The target was a HicB family antitoxin of a type II toxin-antitoxin system from Bacillota, or possibly one domain of it: MKDNYTYPVIFDYSEPPYTQILFPDFGFRRTEAAHDEDPVMMAQEWLALTIGAYEDEGIQLPAPGTDIHLNQDQKLVFINIWMPYHRSKEKVIYTKKTLTIPQWLDILAKESNINFSETLTEALKEKLHIKS

The starting binder was a nanobody (VHH), numbered here sequentially along its chain: QVQLQESGGGLVQPGGSLRLSCTASESIRIIQRMGWYRQISGKERELVARIGTRSKSTDYSDSVKGRFTITRDNTKNTVYLQMNSLKRGDTAVYYCNAFAFIRIDFGDIWGQGTQVTVSS

Computed backbone of the complex, before any changes:
Amino acid sequence: MKDNYTYPVIFDYSEPPYTQILFPDFGFRRTEAAHDEDPVMMAQEWLALTIGAYEDEGIQLPAPGTDIHLNQDQKLVFINIWMPYHRSKEKVIYTKKTLTIPQWLDILAKESNINFSETLTEALKEKLHIKS
Amino acid sequence: QVQLQESGGGLVQPGGSLRLSCTASESIRIIQRMGWYRQISGKERELVARIGTRSKSTDYSDSVKGRFTITRDNTKNTVYLQMNSLKRGDTAVYYCNAFAFIRIDFGDIWGQGTQVTVSS
């Protein structure tokens, strides 16, 4: 079980406004991205779910292919997957963090009944550009 | 176990309206898009309308543009097809579809179909 995977993915632009996303090492299975969706994020989601399922079932993952033939309107994009992030999202596992903040801020936050864990989680998602 | 629960079909006069609904089971992990296909007797199943789960994008066949509207309630994994100005040519079995991750693969999930009949 590895933490990093990189697979070649084909982005096919022949059917606008949709980008078709094909996975050569997975039998040319596919998904698509609408015009307001990021095809890189869609490919990452597809790969992360598929890799996770293969790991859970004990199925050996294919090696990334070479010599990929591209048709007109196709581009090859290499997609990296960091699996520890995706595995943690499948089972929401909370971790405890001990932090230090200025006392004046702690006093004000407590008087305002601010949930520190929730606030930190939202701030981290924003810094990491995570939507969910 | 029913993965897609459809409702709303029936008999209607030309010019009338129907509203179809389809709810995806909570057991479906990730749904990328949902929509409606139809099978007119003697023809292959064809797209009617589809909508993304995170995208505002909708896609309609040319034969229904301006008459049918697809909407989605993400809080309930439900899509609706409002069918207005129905024509005899809209008579078909309408199938809910979801493109979703189930166990080890993304794939199309199909409802059992609901009959829509437009006749005078």

The site combined a helix bearing the nonpolar target residues M42, W46, L49 and A53, strands carrying Y18, R29, T31 and E32, and a loop containing the acidic D36 and E37. The helix also presented the acidic E45 and E57. The binder's CDR1 and CDR3 loops reached the helix and strands, while CDR2 mainly faced the strands and acidic loop. All structures and outcomes described here were predicted computationally, and binding was never measured. Each variant was made from the working design, the best so far, which was initially the starting nanobody.

## Variant 1: position 101

The first substitution was F to Y at position 101, where the binder's phenylalanine lay against target L49, T50 and A53. This was expected to hurt. The tyrosine kept only L49, adding a hydrogen bond to its backbone, and binder Q32 and S57 lost hydrogen bonds to target E45 and D36. The hydroxyl probably displaced the ring from its largely nonpolar seat.

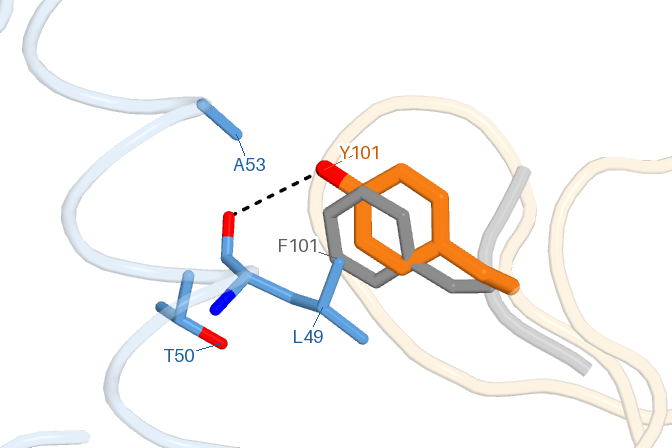
F to Y at position 101 beside target L49, T50 and A53, with the old side chain gray, the new one orange and target residues blue. Only one of the repeated predictions is pictured each time, with dashes for its possible hydrogen bonds; the text counts only contacts that most of the models share.

## Variant 2: positions 50, 59 and 106

This variant combined R to E at position 50, D to I at position 59 and F to L at position 106. Binder R50 had formed a salt bridge with target E32, while D59 had touched target Y18, and F106 target W46 and L49. The combination was expected to hurt badly, and no reliable binding arrangement emerged. Repulsion between the new glutamate and target E32 was plausible, but could not be separated from the other changes.

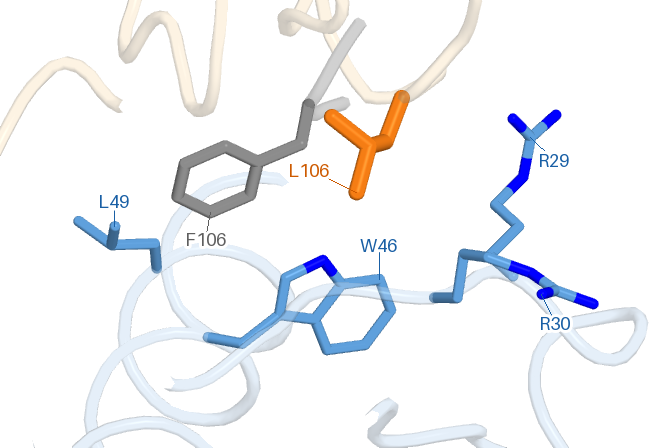
F to L at position 106, with target R29, R30, W46 and L49.

## Variant 3: position 50

The arginine paired with target E32 was next replaced alone, by R to F at position 50. The prediction was that this would hurt. The binder could not be placed with confidence, perhaps because an uncharged ring offered the glutamate no partner.

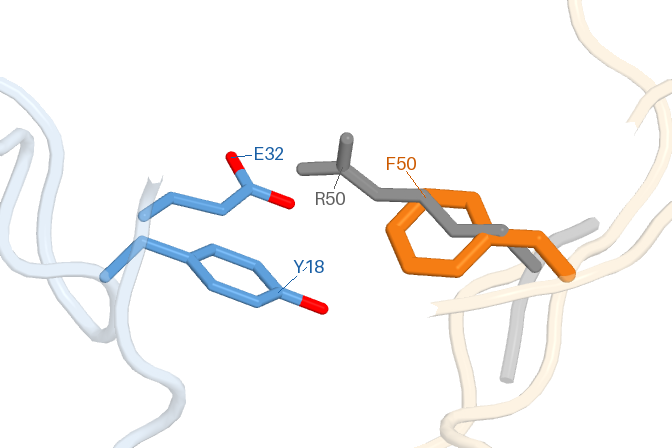
R to F at position 50, near target Y18 and E32.

## Variant 4: positions 29, 55 and 101

R to D at position 29 came with S to G at position 55 and F to I at position 101. On the target, the arginine had paired with E90, the serine had contacted D36 and E37, and the phenylalanine had covered L49, T50 and A53. Together they were expected to hurt greatly. The modelled complex was too uncertain to show whether charge reversal, the missing hydroxyl or the lost ring was responsible.

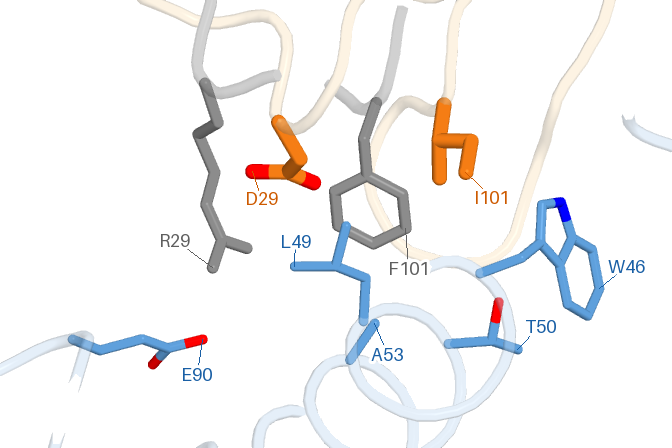
F to I at position 101 and R to D at position 29, with target W46, L49, T50, A53 and E90.

## Variant 5: positions 29 and 55

Here R to S at position 29 replaced the partner of target E90, and S to Y at position 55 replaced the serine that hydrogen-bonded to target D36 and rested on E37. The pair was expected to hurt. Binder S29 had no lasting contact, and Y55 only grazed target M41, so either loss of polar interactions could have contributed.

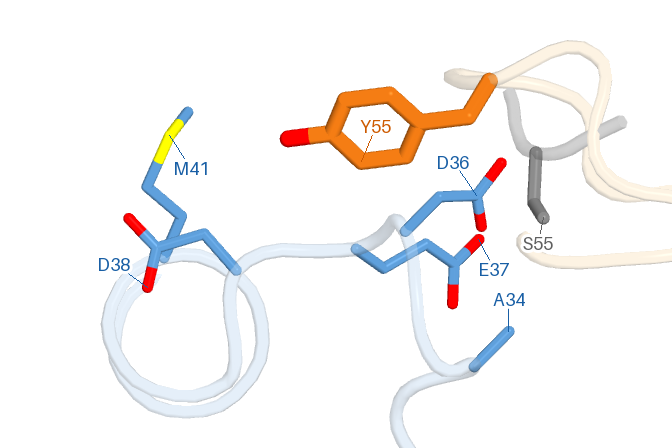
S to Y at position 55, among target A34, D36, E37, D38 and M41.

## Variant 6: positions 99, 105 and 106

CDR3 received F to Y at position 99, D to G at position 105 and F to L at position 106. The old residues had respectively touched target T31, formed a salt bridge with target R29, and lain against target W46 and L49. Little net change was expected, and the working design was retained. Binder Y99 and G105 made only glancing contacts, while L106 met target T31 and W46. Gains elsewhere, including a salt bridge from binder R33 to target E37, may have offset the losses.

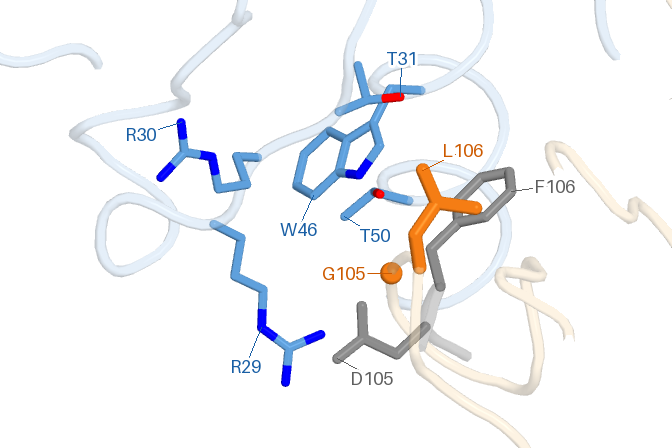
F to L at position 106 and D to G at position 105 near target R29, T31 and W46, with the old binder overlaid on the new pose.

## Variant 7: position 55

S to K at position 55 changed only the serine that met target D36 and E37. Despite those acidic neighbours, the lysine was expected to hurt. It merely brushed target D36, and binder I104 lost contact with target E57. A short hydrogen-bonding side chain seemed to suit this spot better than a long charged one.

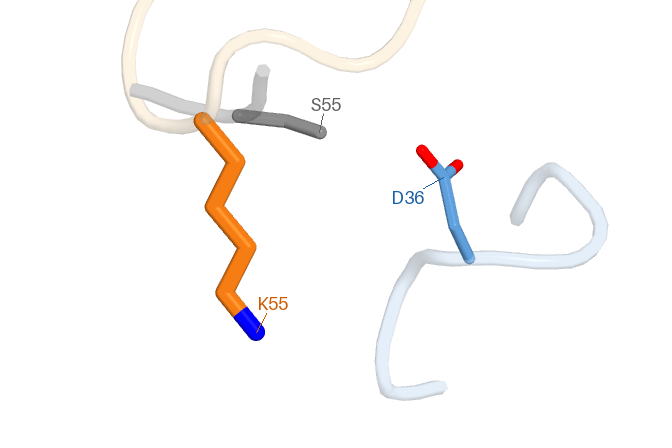
S to K at position 55 beside target D36, with the old binder overlaid on the new pose.

## Variant 8: position 33

R to K at position 33 replaced an arginine that both lay against target E32 and formed a salt bridge with it. This was expected neither to help nor to hurt appreciably, and was not adopted. Lysine kept the salt bridge, suggesting that charge was the main requirement, although binder Q32 and S57 lost hydrogen bonds to target E45 and D36.

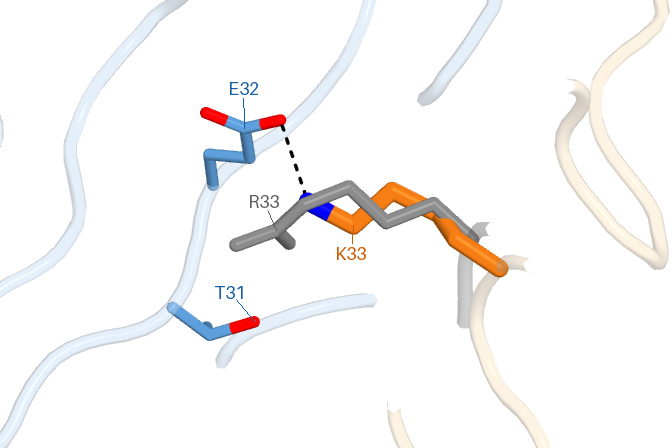
R to K at position 33, with target T31 and E32.

## Variant 9: positions 55 and 106

S to R at position 55 was paired with F to M at position 106, altering residues that had touched target D36 and E37, and target W46 and L49, respectively. The substitutions were expected to hurt. With no dependable placement of the binder, the cause remained unclear, though the result echoed the earlier variants with a large residue at position 55.

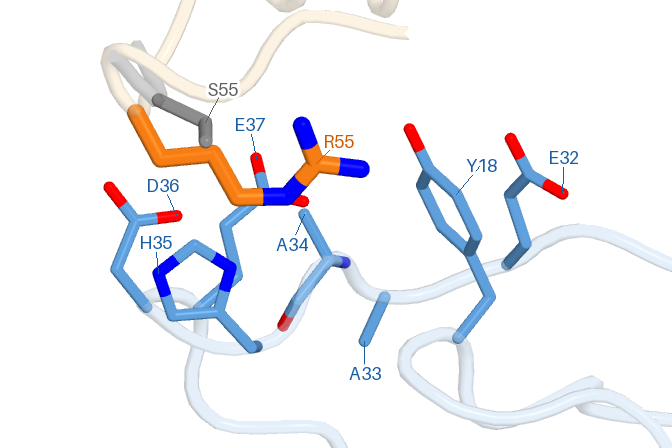
S to R at position 55 near target H35, D36 and E37, with the variant overlaid on the earlier design's pose.

## Variant 10: positions 52, 53 and 54

CDR2 received G to R at position 52, T to S at position 53 and R to S at position 54. Of the old residues, only R54 had a steady contact, a salt bridge with target E45. The expected effect was roughly neutral, so the working design stood. Binder R52 lay against target Y18, E32 and A34 and formed salt bridges with E32 and E37. These gains may have been cancelled by losses, which included the salt bridges from binder positions 50 and 54.

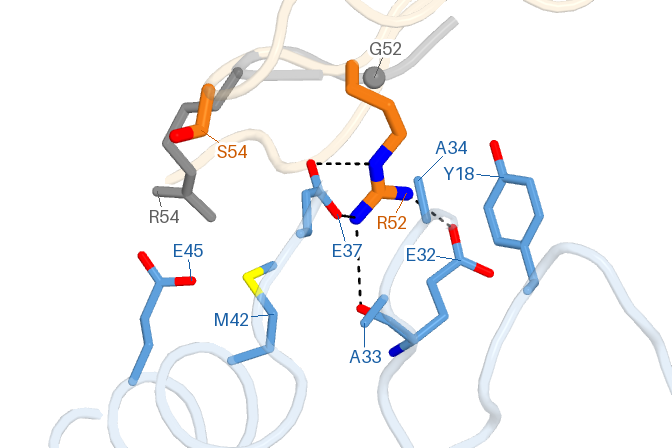
G to R at position 52 and R to S at position 54, with target Y18, E32, A34, E37 and E45.

## Variant 11: position 50

R to Y at position 50 exchanged the arginine paired with target E32 for a ring bearing a hydroxyl. It was expected to hurt, and the binder's placement became uncertain. As with phenylalanine and glutamate, the likely problem was the missing positive charge.

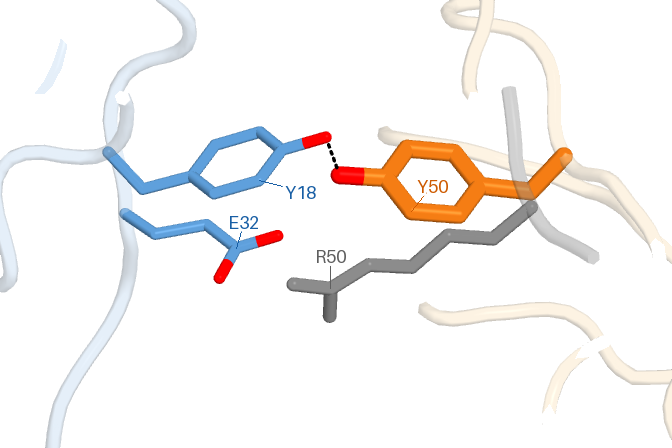
R to Y at position 50, near target Y18 and E32.

## Variant 12: positions 52 and 104

G to R at position 52 was combined with I to L at position 104. The glycine had made no steady contact, whereas the isoleucine had touched target A53 and E57. This pair was expected to help, and both substitutions entered the working design. Binder R52 lay against target Y18, A34 and E37 and formed salt bridges with E32 and E37, while binder R50 lost its own with E32. Binder L104 met target A53 and I59, and its backbone hydrogen-bonded to target R29. Neither substitution could be credited alone, although retaining binder R54, unlike in variant 10, may have mattered.

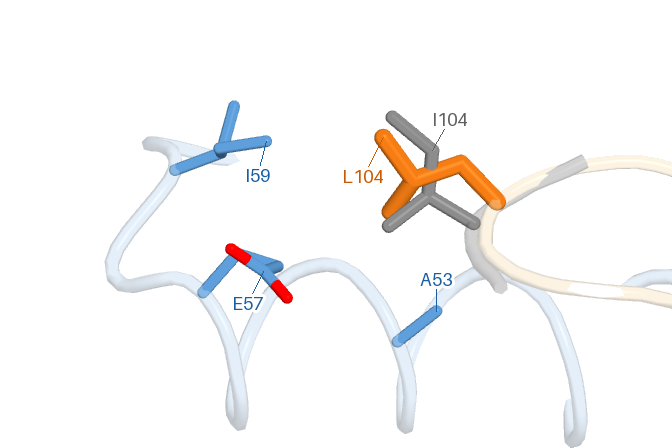
I to L at position 104, with target A53, E57 and I59.

## Variant 13: position 104

L to D at position 104 replaced the leucine newly settled against target A53 and I59. The change was expected to hurt severely. Aspartate only skimmed target Y54 and I59, binder R103 lost its salt bridge with target E57, and binder F101 left target T50. A carboxylate was probably ill suited to a nonpolar patch beside a glutamate.

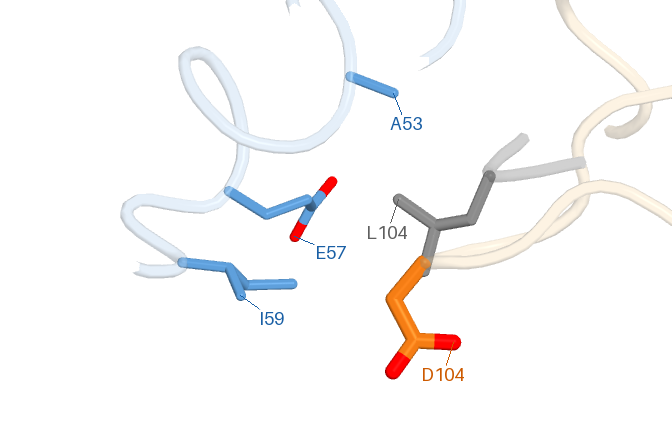
L to D at position 104, with target A53, E57 and I59.

## Variant 14: position 101

F to V at position 101 exchanged the ring spanning target L49, T50 and A53 for a small branched side chain. According to the prediction, this would hurt greatly. Valine reached only L49, and binder R52 and F106 lost contact with target Y18 and L49, respectively. Nonpolar character alone was apparently insufficient without the ring's reach.

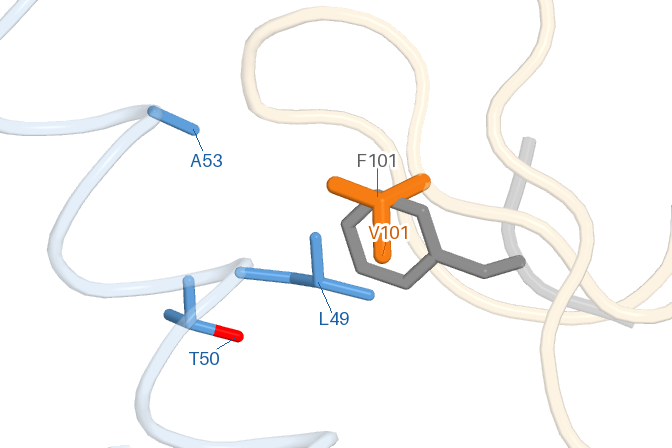
F to V at position 101, beside target L49, T50 and A53.

## Variant 15: position 33

R to K at position 33 was tried again, now alongside binder R52 and L104, with the old arginine still touching and paired with target E32. This time it was expected to help, and it was carried forward. Lysine preserved the salt bridge, and the backbone of binder S57 gained a hydrogen bond to target D36, although binder F101 lost target T50. With binder R52 also engaging E32, the slimmer lysine may have eased crowding that was absent in variant 8.

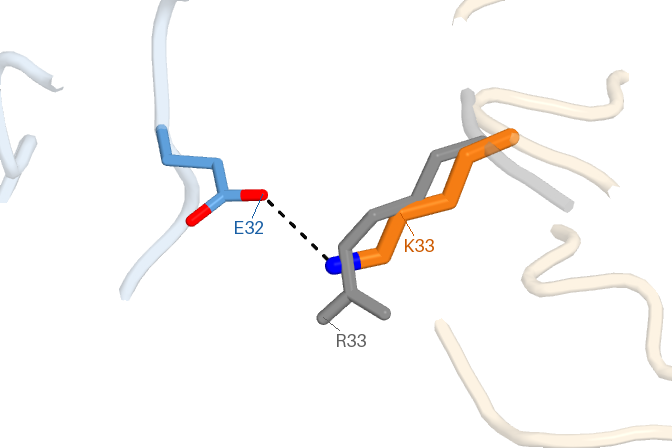
R to K at position 33, beside target E32.

## Variant 16: positions 29, 30 and 99

This variant carried R to G at position 29, I to R at position 30 and F to Y at position 99. Binder R29 had paired with target E90 and I30 had touched target L49, while F99 no longer had a steady contact. The set was expected to help and joined the working design. Binder R30 kept the L49 contact and added a salt bridge with target E45, and binder S57 gained a hydrogen bond to target H35. Neither G29 nor Y99 steadily engaged the target, making the new arginine a plausible but unproven source of the gain.

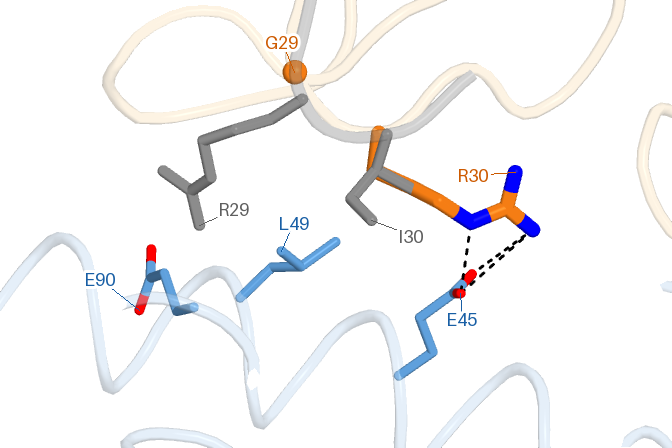
I to R at position 30 and R to G at position 29, with target E45, L49 and E90.

## Variant 17: position 52

R to K at position 52 replaced an arginine that touched target Y18 and A34, paired with E32 and E37, and hydrogen-bonded to the E32 backbone. Although it conserved charge, the substitution was expected to hurt badly. Lysine kept the salt bridges but lost the other contacts, meeting target M42 instead. The binder shifted, and its Q32, S55 and S57 lost interactions. Arginine's flat guanidinium group probably supplied packing and hydrogen bonding that an amine could not.

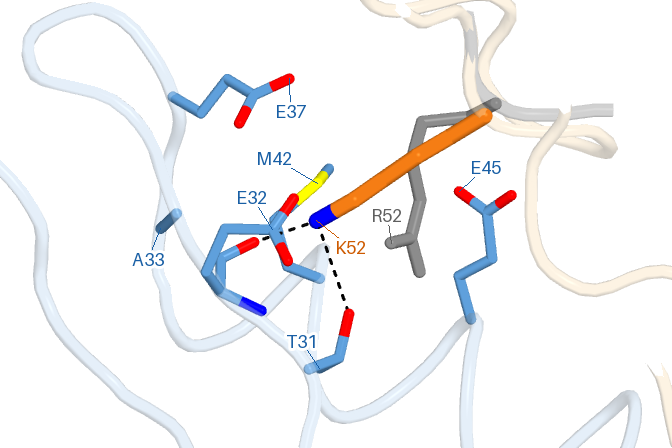
R to K at position 52 near target E32, E37 and M42, with the old binder overlaid on the new pose.

## The final design and the target's preferences

The best design overall was variant 16, predicted to be far better than the starting nanobody: QVQLQESGGGLVQPGGSLRLSCTASESIGRIQKMGWYRQISGKERELVARIRTRSKSTDYSDSVKGRFTITRDNTKNTVYLQMNSLKRGDTAVYYCNAYAFIRLDFGDIWGQGTQVTVSS

It carried G29, R30, K33, R52, Y99 and L104 in place of the original residues.

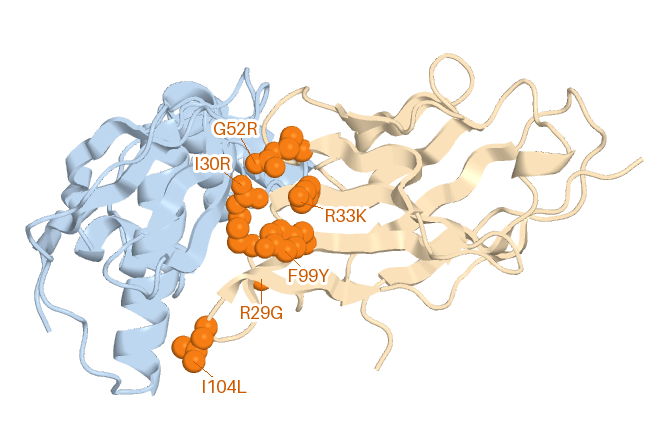
The whole final complex, with the target pale blue, the binder pale orange and side chains that differ from the start as orange spheres.

The predictions favored positive side chains facing the target's glutamates: binder K33 and R52 at target E32, R52 also at target E37, R30 and R54 at target E45, and R103 at target E57. Position 52 called for arginine over lysine, whereas position 33 preferred lysine once R52 and L104 were present. Small hydrogen-bonding residues, binder S55 and S57, suited the acidic loop, and binder Q32, D59 and D105 supplied polar contacts to target T31, Y18 and R29, respectively.

Along the helix, the predictions favored sizeable nonpolar side chains, with phenylalanine at binder position 101 and leucine at 104, accompanied by F106. They argued against shrinking F101 or giving it a hydroxyl, placing an acid at 104, enlarging S55, and removing the positive charge at 50, at least before R52 was present.